Substitutions in a nanobody against a BON domain-containing protein

The target is a bacterial BON domain-containing protein.

Target sequence: MSVYEIRVKGHLDPRWSAWFGGLAVTNEANGETFLTGEVVDQAALFGLLSKVYDLQLTLLSVRSVETDSPTERGSKGQTEGVSSHG

Starting nanobody, numbered sequentially rather than by an antibody scheme: EVQLVESGGGLVQPGGSLRLSCAASGFTFSDYYMSWVRQAPGKGLEWIGRIDDGGSTNYNPSLQSLVTISRDNSKNTLYLQMNSLRAEDTATYYCARLLKEYYDELYWGQGTTVTVSS

Predicted structure:
């Protein structure tokens, strides 16, 4: 499995995380949202993209991120706390 | 001002049916795709389905046999018909307006609560 970042236009209520397979929802100040987390296989990835389409979200990008040290992306040691932005 | 007001929730027995309504105001209802969404206690949000401005529907595959979404553009009202209700269908049900333009936001109402008693 790999860690993916799916970027969409607009903000999402963090409660959508469960619908998107538990991916973390990070709302950005520029009006975009990142869906980030582990994706077990290609079928799971296509399922997530279908869910983006089901909500009529504008897909901006999909990329895999480095998987050799998944926890080091939080260099400040903070828990990501933007999941509650609605 | 955009308003979405859901109604029709309540207590229903397993196997029963219920029709929810969503009254929309403050925007041109007929121009927007609309959706129903729910949240069971202690769970995240679950998408039920979508209806486009021409009345064509797409559903969450796991709910497709249980629900029907419709709209009446002359009354600015969105509907959700639910049949064969089960305890797992206990949730708050929300009406949602989907994006039309790149500056739009997802908007949703306060919700209406359905309790399927066992």
């Amino acid at each position: 499995m790999s860690v993916y970042e799916i970027r969409v236009k607009g903000h999402l209520d963090p409660r959508w995380s469960a619908w998107f397979g538990g991916l973390a929802v990070t709302n950005e100040a520029n009006g975009e949202t990142f869906l980030t987390g582990e994706v077990v296989d290609q079928a799971a990835l296509f399922g997530l993209l279908s869910k983006v389409y089901d909500l009529q979200l504008t897909l901006l990008s999909v990329r895999s991120v480095e998987t050799d040290s998944p926890t080091e992306r939080g260099s400040k040691g903070q828990t990501e706390g933007v999941s509650s932005h609605g | 001002e955009v308003q979405l007001v859901e109604s029709g929730g309540g207590l229903v027995q397993p196997g029963g049916s219920l029709r929810l309504s969503c009254a929309a105001s403050g925007f041109t209802f007929s121009d927007y795709y609309m959706s129903w969404v729910r949240q069971a206690p202690g769970k995240g949000l679950e998408w039920i389905g979508r209806i486009d401005d021409g009345g064509s529907t797409n559903y969450n595959p796991s709910l497709q046999s249980l629900v029907t979404i419709s709209r009446d553009n002359s009354k600015n009202t969105l509907y959700l018909q639910m049949n064969s209700l089960r305890a797992e269908d206990t949730a708050t049900y929300y009406c949602a307006r989907l994006l039309k333009e790149y500056y739009d936001e997802l908007y949703w109402g306060q919700g209406t609560t359905v309790t399927v008693s066992s």

Every structure and every effect on binding described here comes from computation, and none has been measured.

1. Does combining Gly54Asp, Leu98Asp and Leu99Ala in the binder tend to improve or spoil binding? Result: It is predicted to spoil it badly, so the starting design remains the reference. In that design, Leu98 in CDR3 rests against target Gln56, Leu99 grazes target Gln56 and Leu57, and Gly54 in CDR2 has no steady partner. The variant cannot be placed reliably on the target. Putting a charge where a leucine packs may be costly, but the three effects cannot be separated.

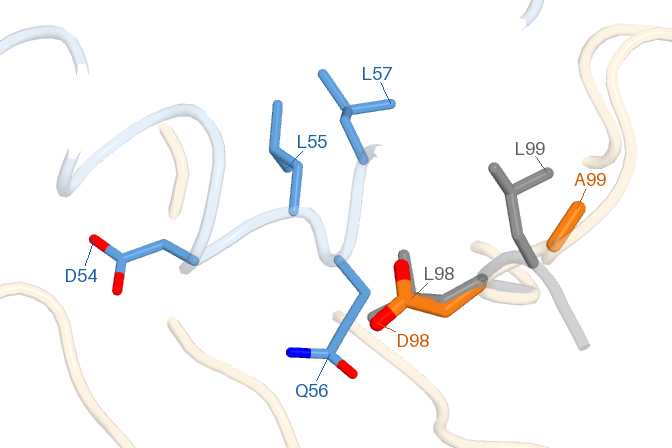
Leu98Asp and Leu99Ala, overlaid on the reference pose near target Asp54, Leu55, Gln56 and Leu57, with old side chains gray, new ones orange and target residues blue. Each close-up shows one of several predicted models, with close polar atoms joined by dashes; the text follows the consensus of the predictions, so the two can differ.

2. Does Leu98Val alone push the binder's affinity up or down? Result: Down, by prediction. The leucine lies against target Gln56, whereas the valine variant has no dependable binding pose. Valine is still hydrophobic, but it is shorter and branches closer to the backbone, which suggests that this position needs reach and shape as well as nonpolar character.

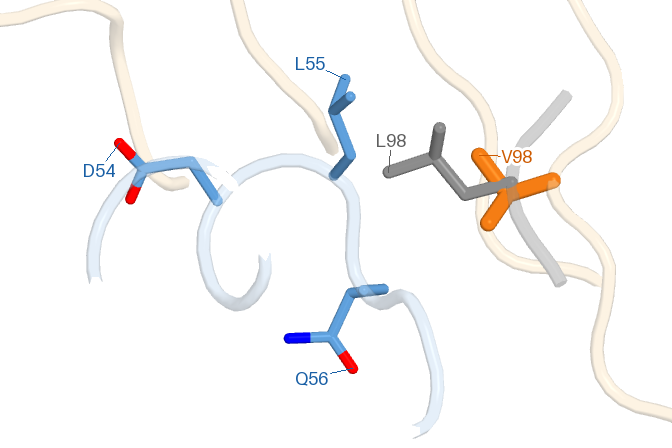
Leu98Val beside target Asp54, Leu55 and Gln56.

3. How does a variant with Tyr33Thr, Arg50Leu and Tyr102Asp fare against the reference? Result: It fares worse in the modelling. Each original residue touches the target: Tyr33 in CDR1 and Arg50 in CDR2 lean on target Gln56, Arg50 also hydrogen-bonds to the backbone of target Asp54, and Tyr102 in CDR3 meets target Lys9. With all three replaced, no trustworthy complex emerges, and no single substitution can be blamed.

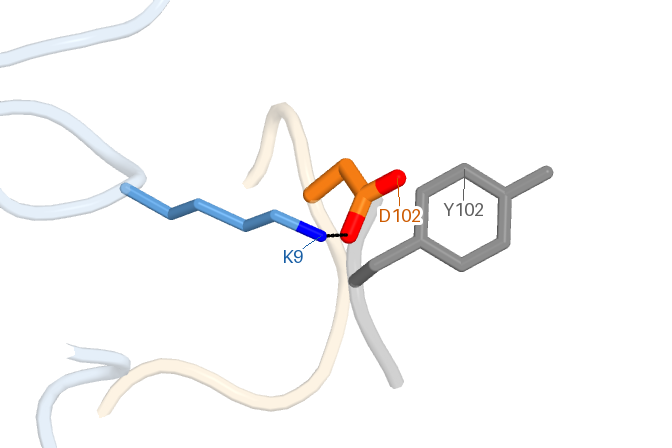
Tyr102Asp beside target Lys9.

4. Is Arg50Asp likely to hurt the interaction with the target? Result: Yes, it is expected to hurt it severely. The arginine donates a hydrogen bond to the backbone of target Asp54 and touches target Gln56, while the variant's pose is uncertain. An aspartate side chain cannot donate that bond, and its negative charge would plausibly repel the target's own aspartate.

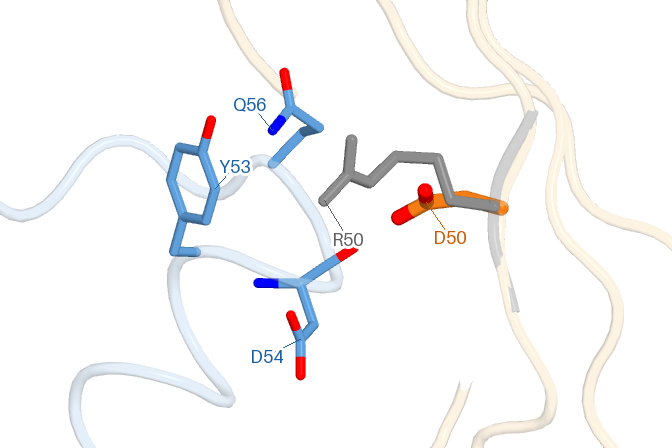
Arg50Asp, overlaid on the reference pose, with target Tyr53, Asp54 and Gln56.

5. Would swapping the reference for the Glu105Met variant improve our binder? Result: No, it is computed to be a lateral change, and the reference stays. Neither glutamate nor methionine keeps a steady contact with the target from this CDR3 position. A hydrophobic side chain presumably offers little when it has no surface to settle against.

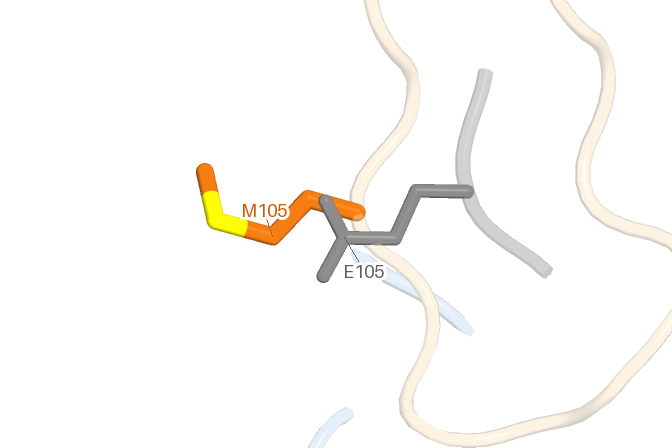
Glu105Met, with no target residue close enough to be drawn.

6. Do Arg50Lys, Leu99Gln and Leu106Val together tend to improve or spoil binding? Result: They seem to do neither in the prediction, and the set is not kept. Where arginine bonds to the backbone of target Asp54, Lys50 rests against that residue and hydrogen-bonds to target Gln56 and the backbone of target Tyr53. In CDR3, Gln99 only brushes target Lys9 and Gln56 through Thr58, and position 106 trades a faint touch on target Leu12 for faint ones on Leu55 and Leu57. Binder Trp108 gains contact with target Trp16. Lysine may be a workable stand-in for arginine, though gains and losses could be cancelling.

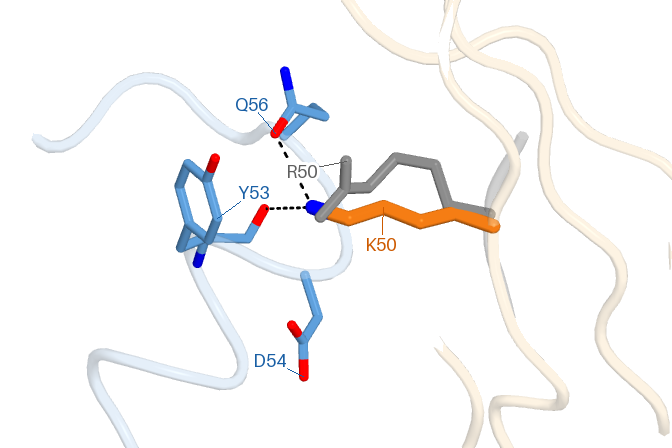
Arg50Lys among target Tyr53, Asp54 and Gln56.

7. Which way does Asn58Lys push the binder's affinity, up or down? Result: Predicted affinity goes up, and this variant becomes the reference. The asparagine in CDR2 has no stable partner, but the lysine lies against target Asp54 and forms a salt bridge with it. Binder Arg50 also gains a salt bridge to that aspartate while letting go of target Gln56, and binder Trp108 picks up target Trp16. The likely benefit is a long, positive side chain within reach of an acidic one.

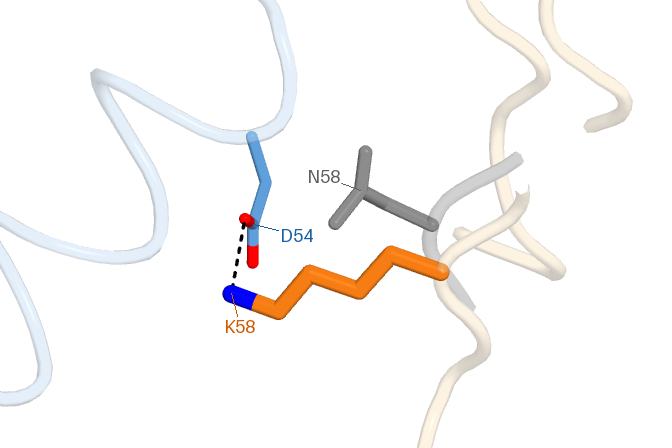
Asn58Lys beside target Asp54.

8. How does the Glu101Lys variant fare compared with this new reference? Result: It is predicted to fare worse. This CDR3 position makes no lasting contact with the target as either glutamate or lysine, so the contacts do not explain the loss. Adding positive charge to the binder is apparently no general recipe.

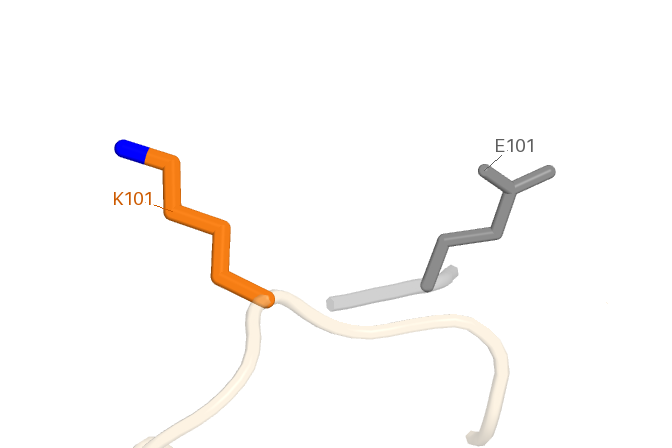
Glu101Lys, with the old binder overlaid on the new pose and no target residue near enough to be drawn.

9. With Lys58 now in the binder, is Arg50Asp likely to hurt the interaction? Result: Yes, the computed damage is again large. Arg50 in the reference forms a salt bridge with target Asp54, and the aspartate variant finds no convincing placement. Lys58 does not rescue it, which fits the idea that a negative charge is unwelcome opposite this acidic target residue.

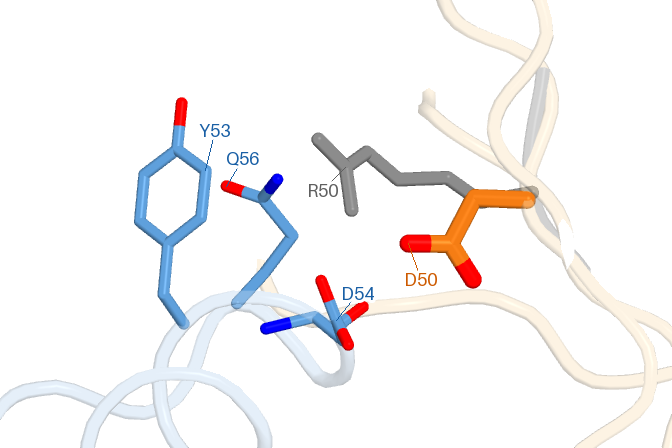
Arg50Asp with target Tyr53, Asp54 and Gln56.

10. Would exchanging the reference for the Lys58Tyr variant give us a better binder? Result: No, the prediction is a setback. Tyrosine keeps neither the salt bridge nor the packing with target Asp54, and finds no other steady partner. Elsewhere, binder Arg50 and Leu106 gain contact with target Gln56 and Leu12 respectively, while binder Glu46 loses target Trp19. Since both asparagine and the bulky tyrosine trail lysine, charge probably matters more here than size.

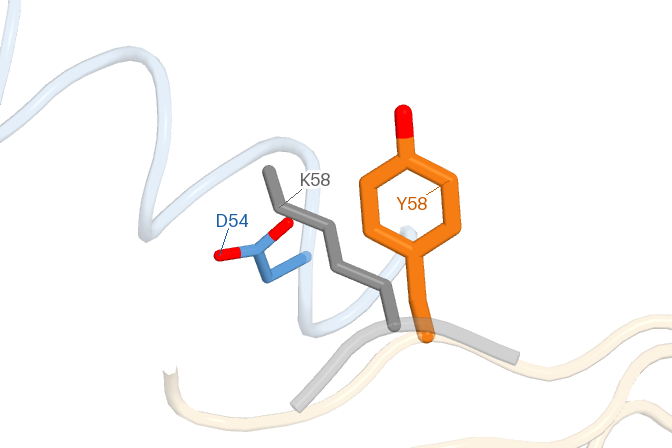
Lys58Tyr beside target Asp54.

11. Does Leu99Gln on its own tend to improve or spoil binding? Result: It tends to improve modelled binding, and it joins Lys58 in the reference. The leucine sits against target Leu57. Glutamine preserves that contact and adds hydrogen bonds to both the backbone and the side chain of target Thr58. It seems to suit this mixed surface because its carbon stem can pack while its amide tip finds polar partners.

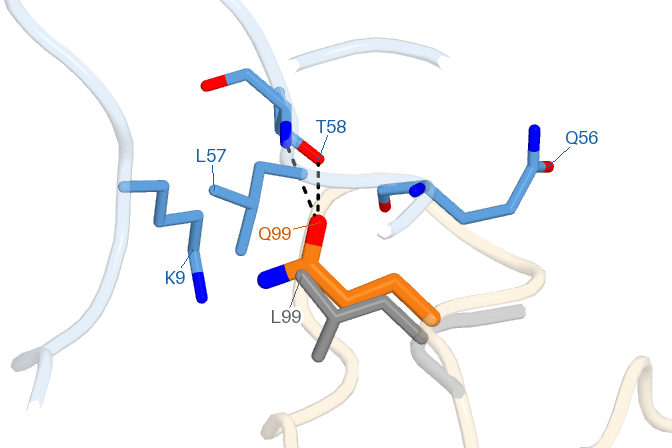
Leu99Gln with target Lys9, Gln56, Leu57 and Thr58.

12. Does Leu106Val move affinity up or down? Result: Sharply down, according to the prediction. Leucine just grazes target Leu12, and valine just grazes target His11 and Leu57. Binder Arg50 and Gln99 gain hydrogen bonds to the target backbone at Asp54 and Lys9 respectively, but in the binder's framework Gln39 loses its packing against target Arg15, and Asn60 loses target Trp19. The whole binder may sit differently, although these shifts hardly explain so large a loss. The same substitution is part of the neutral set in trial 6, so its cost may be masked there or depend on context.

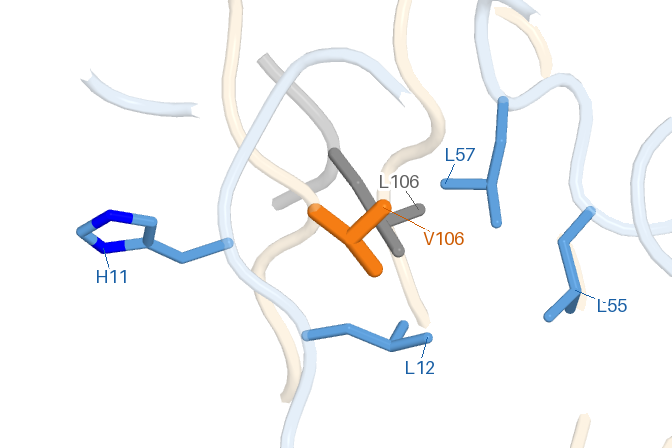
Leu106Val with target His11, Leu12, Leu55 and Leu57.

13. How does Leu98Val fare against a reference that carries Lys58 and Gln99? Result: Its predicted binding is worse, as in trial 2. Leucine here spans target Leu55 and Gln56, whereas valine reaches only Gln56. Next door, binder Gln99 loses its hydrogen bond to the backbone of target Thr58, though binder Arg50 gains one to the backbone of target Asp54. The shorter side chain appears to give up a hydrophobic contact and unsettle its neighbour.

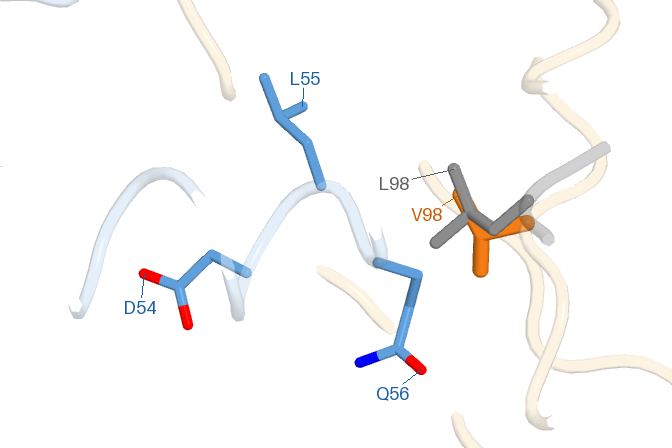
Leu98Val with target Asp54, Leu55 and Gln56.

14. Is Arg50Asn likely to harm the interaction? Result: Yes, the expected harm is large. The reference has a salt bridge from Arg50 to target Asp54, and the asparagine variant cannot be positioned with any certainty. Because asparagine is neutral, repulsion cannot be the whole story at this position. Length, positive charge or both seem to be needed, consistent with lysine being tolerated in trial 6.

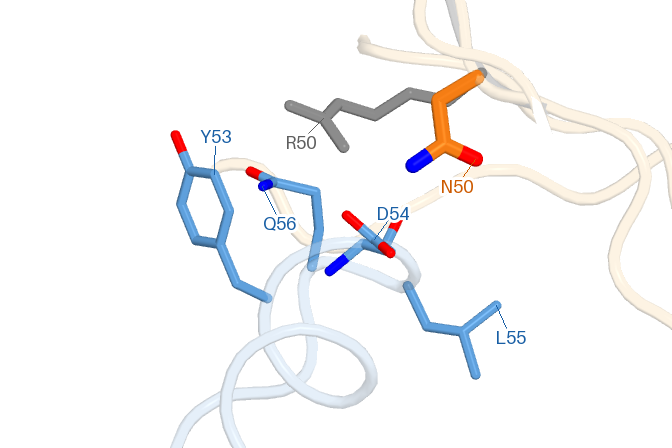
Arg50Asn, overlaid on the reference pose, with target Tyr53, Asp54, Leu55 and Gln56.

15. Would replacing the reference with the Leu106Ile variant improve our binder? Result: Yes, it is a predicted improvement, and it is carried forward. In place of leucine's glancing touch on target Leu12, isoleucine settles against target Leu57. Binder Arg50 gains a hydrogen bond to the backbone of target Asp54, while binder Gln39 loses its packing against target Arg15. Isoleucine branches near the backbone as valine does but is one carbon longer, so it may combine the direction and the reach that this spot requires.

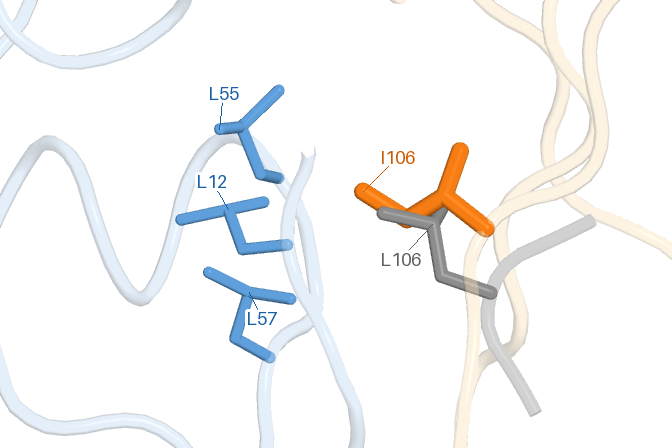
Leu106Ile with target Leu12, Leu55 and Leu57.

16. Do Lys100His, Asp104Tyr and Glu105Ser, all in CDR3, tend to improve or spoil binding? Result: Together they are predicted to improve it, and the variant becomes the reference. Asp104 has no steady partner, but Tyr104 lies against target Lys9. His100 and Ser105 give up their predecessors' light touches, on target Gln56 and on target Gly10 and His11 respectively, and binder Gln99 renews its packing against target Leu57. An aromatic ring along a lysine's carbon chain is a plausible source of the gain, but none of the three substitutions is tested alone.

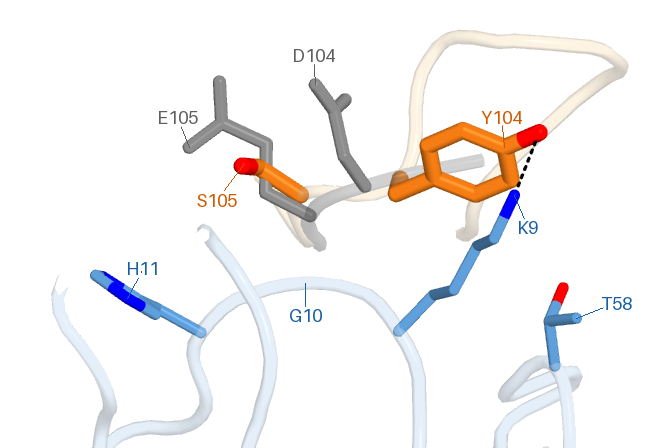
Asp104Tyr and Glu105Ser with target Lys9, Gly10, His11 and Thr58.

The design from trial 16 is the best overall. It carries Asn58Lys, Leu99Gln, Lys100His, Asp104Tyr, Glu105Ser and Leu106Ile, its interface is modelled with confidence, and its predicted binding is far better than that of the starting design.

Final sequence: EVQLVESGGGLVQPGGSLRLSCAASGFTFSDYYMSWVRQAPGKGLEWIGRIDDGGSTKYNPSLQSLVTISRDNSKNTLYLQMNSLRAEDTATYYCARLQHEYYYSIYWGQGTTVTVSS

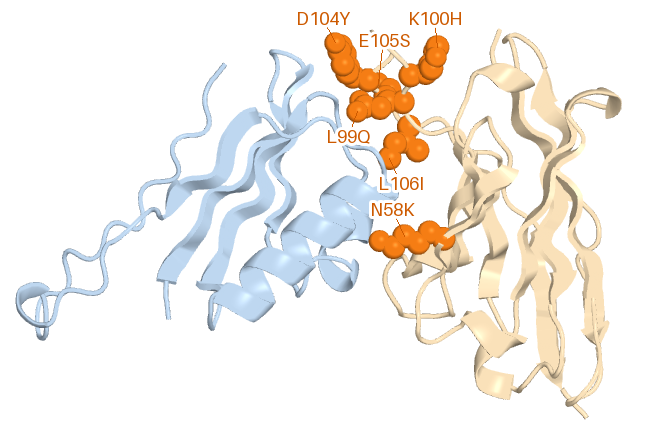
The whole final complex, with the target in pale blue, the binder in pale orange and the side chains that differ from the start as orange spheres.

So what does this target want from a binder? Around target Asp54, the predictions favor long, positive side chains in CDR2: in the final model, Arg50 bonds to its backbone and Lys58 pairs with its charge. Along target Leu55 to Thr58, they favor closely fitted CDR3 residues, with leucine at 98 for reach, glutamine at 99 for both packing and hydrogen bonding, and isoleucine at 106 against target Leu57. Binder Tyr104 against target Lys9 is favored too, though the evidence covers it only in company with His100 and Ser105.

The binder's framework supplies much of the remaining interface. Its Val37, Gln39, Leu45, Glu46, Trp47, Asn60 and Trp108 together cover target Arg15, Trp16 and Trp19, while Tyr33 in CDR1 rests on target Gln56. Those framework positions are never varied, so the case for keeping them rests on their modelled contacts.

The predictions disfavor an acidic or short neutral residue at binder position 50, tyrosine in place of lysine at 58, valine as a lone substitution at 98 or 106, and lysine at 101. Charge appears to pay when it has a specific partner, and hydrophobic side chains that differ by a single carbon or branch point should not be assumed interchangeable.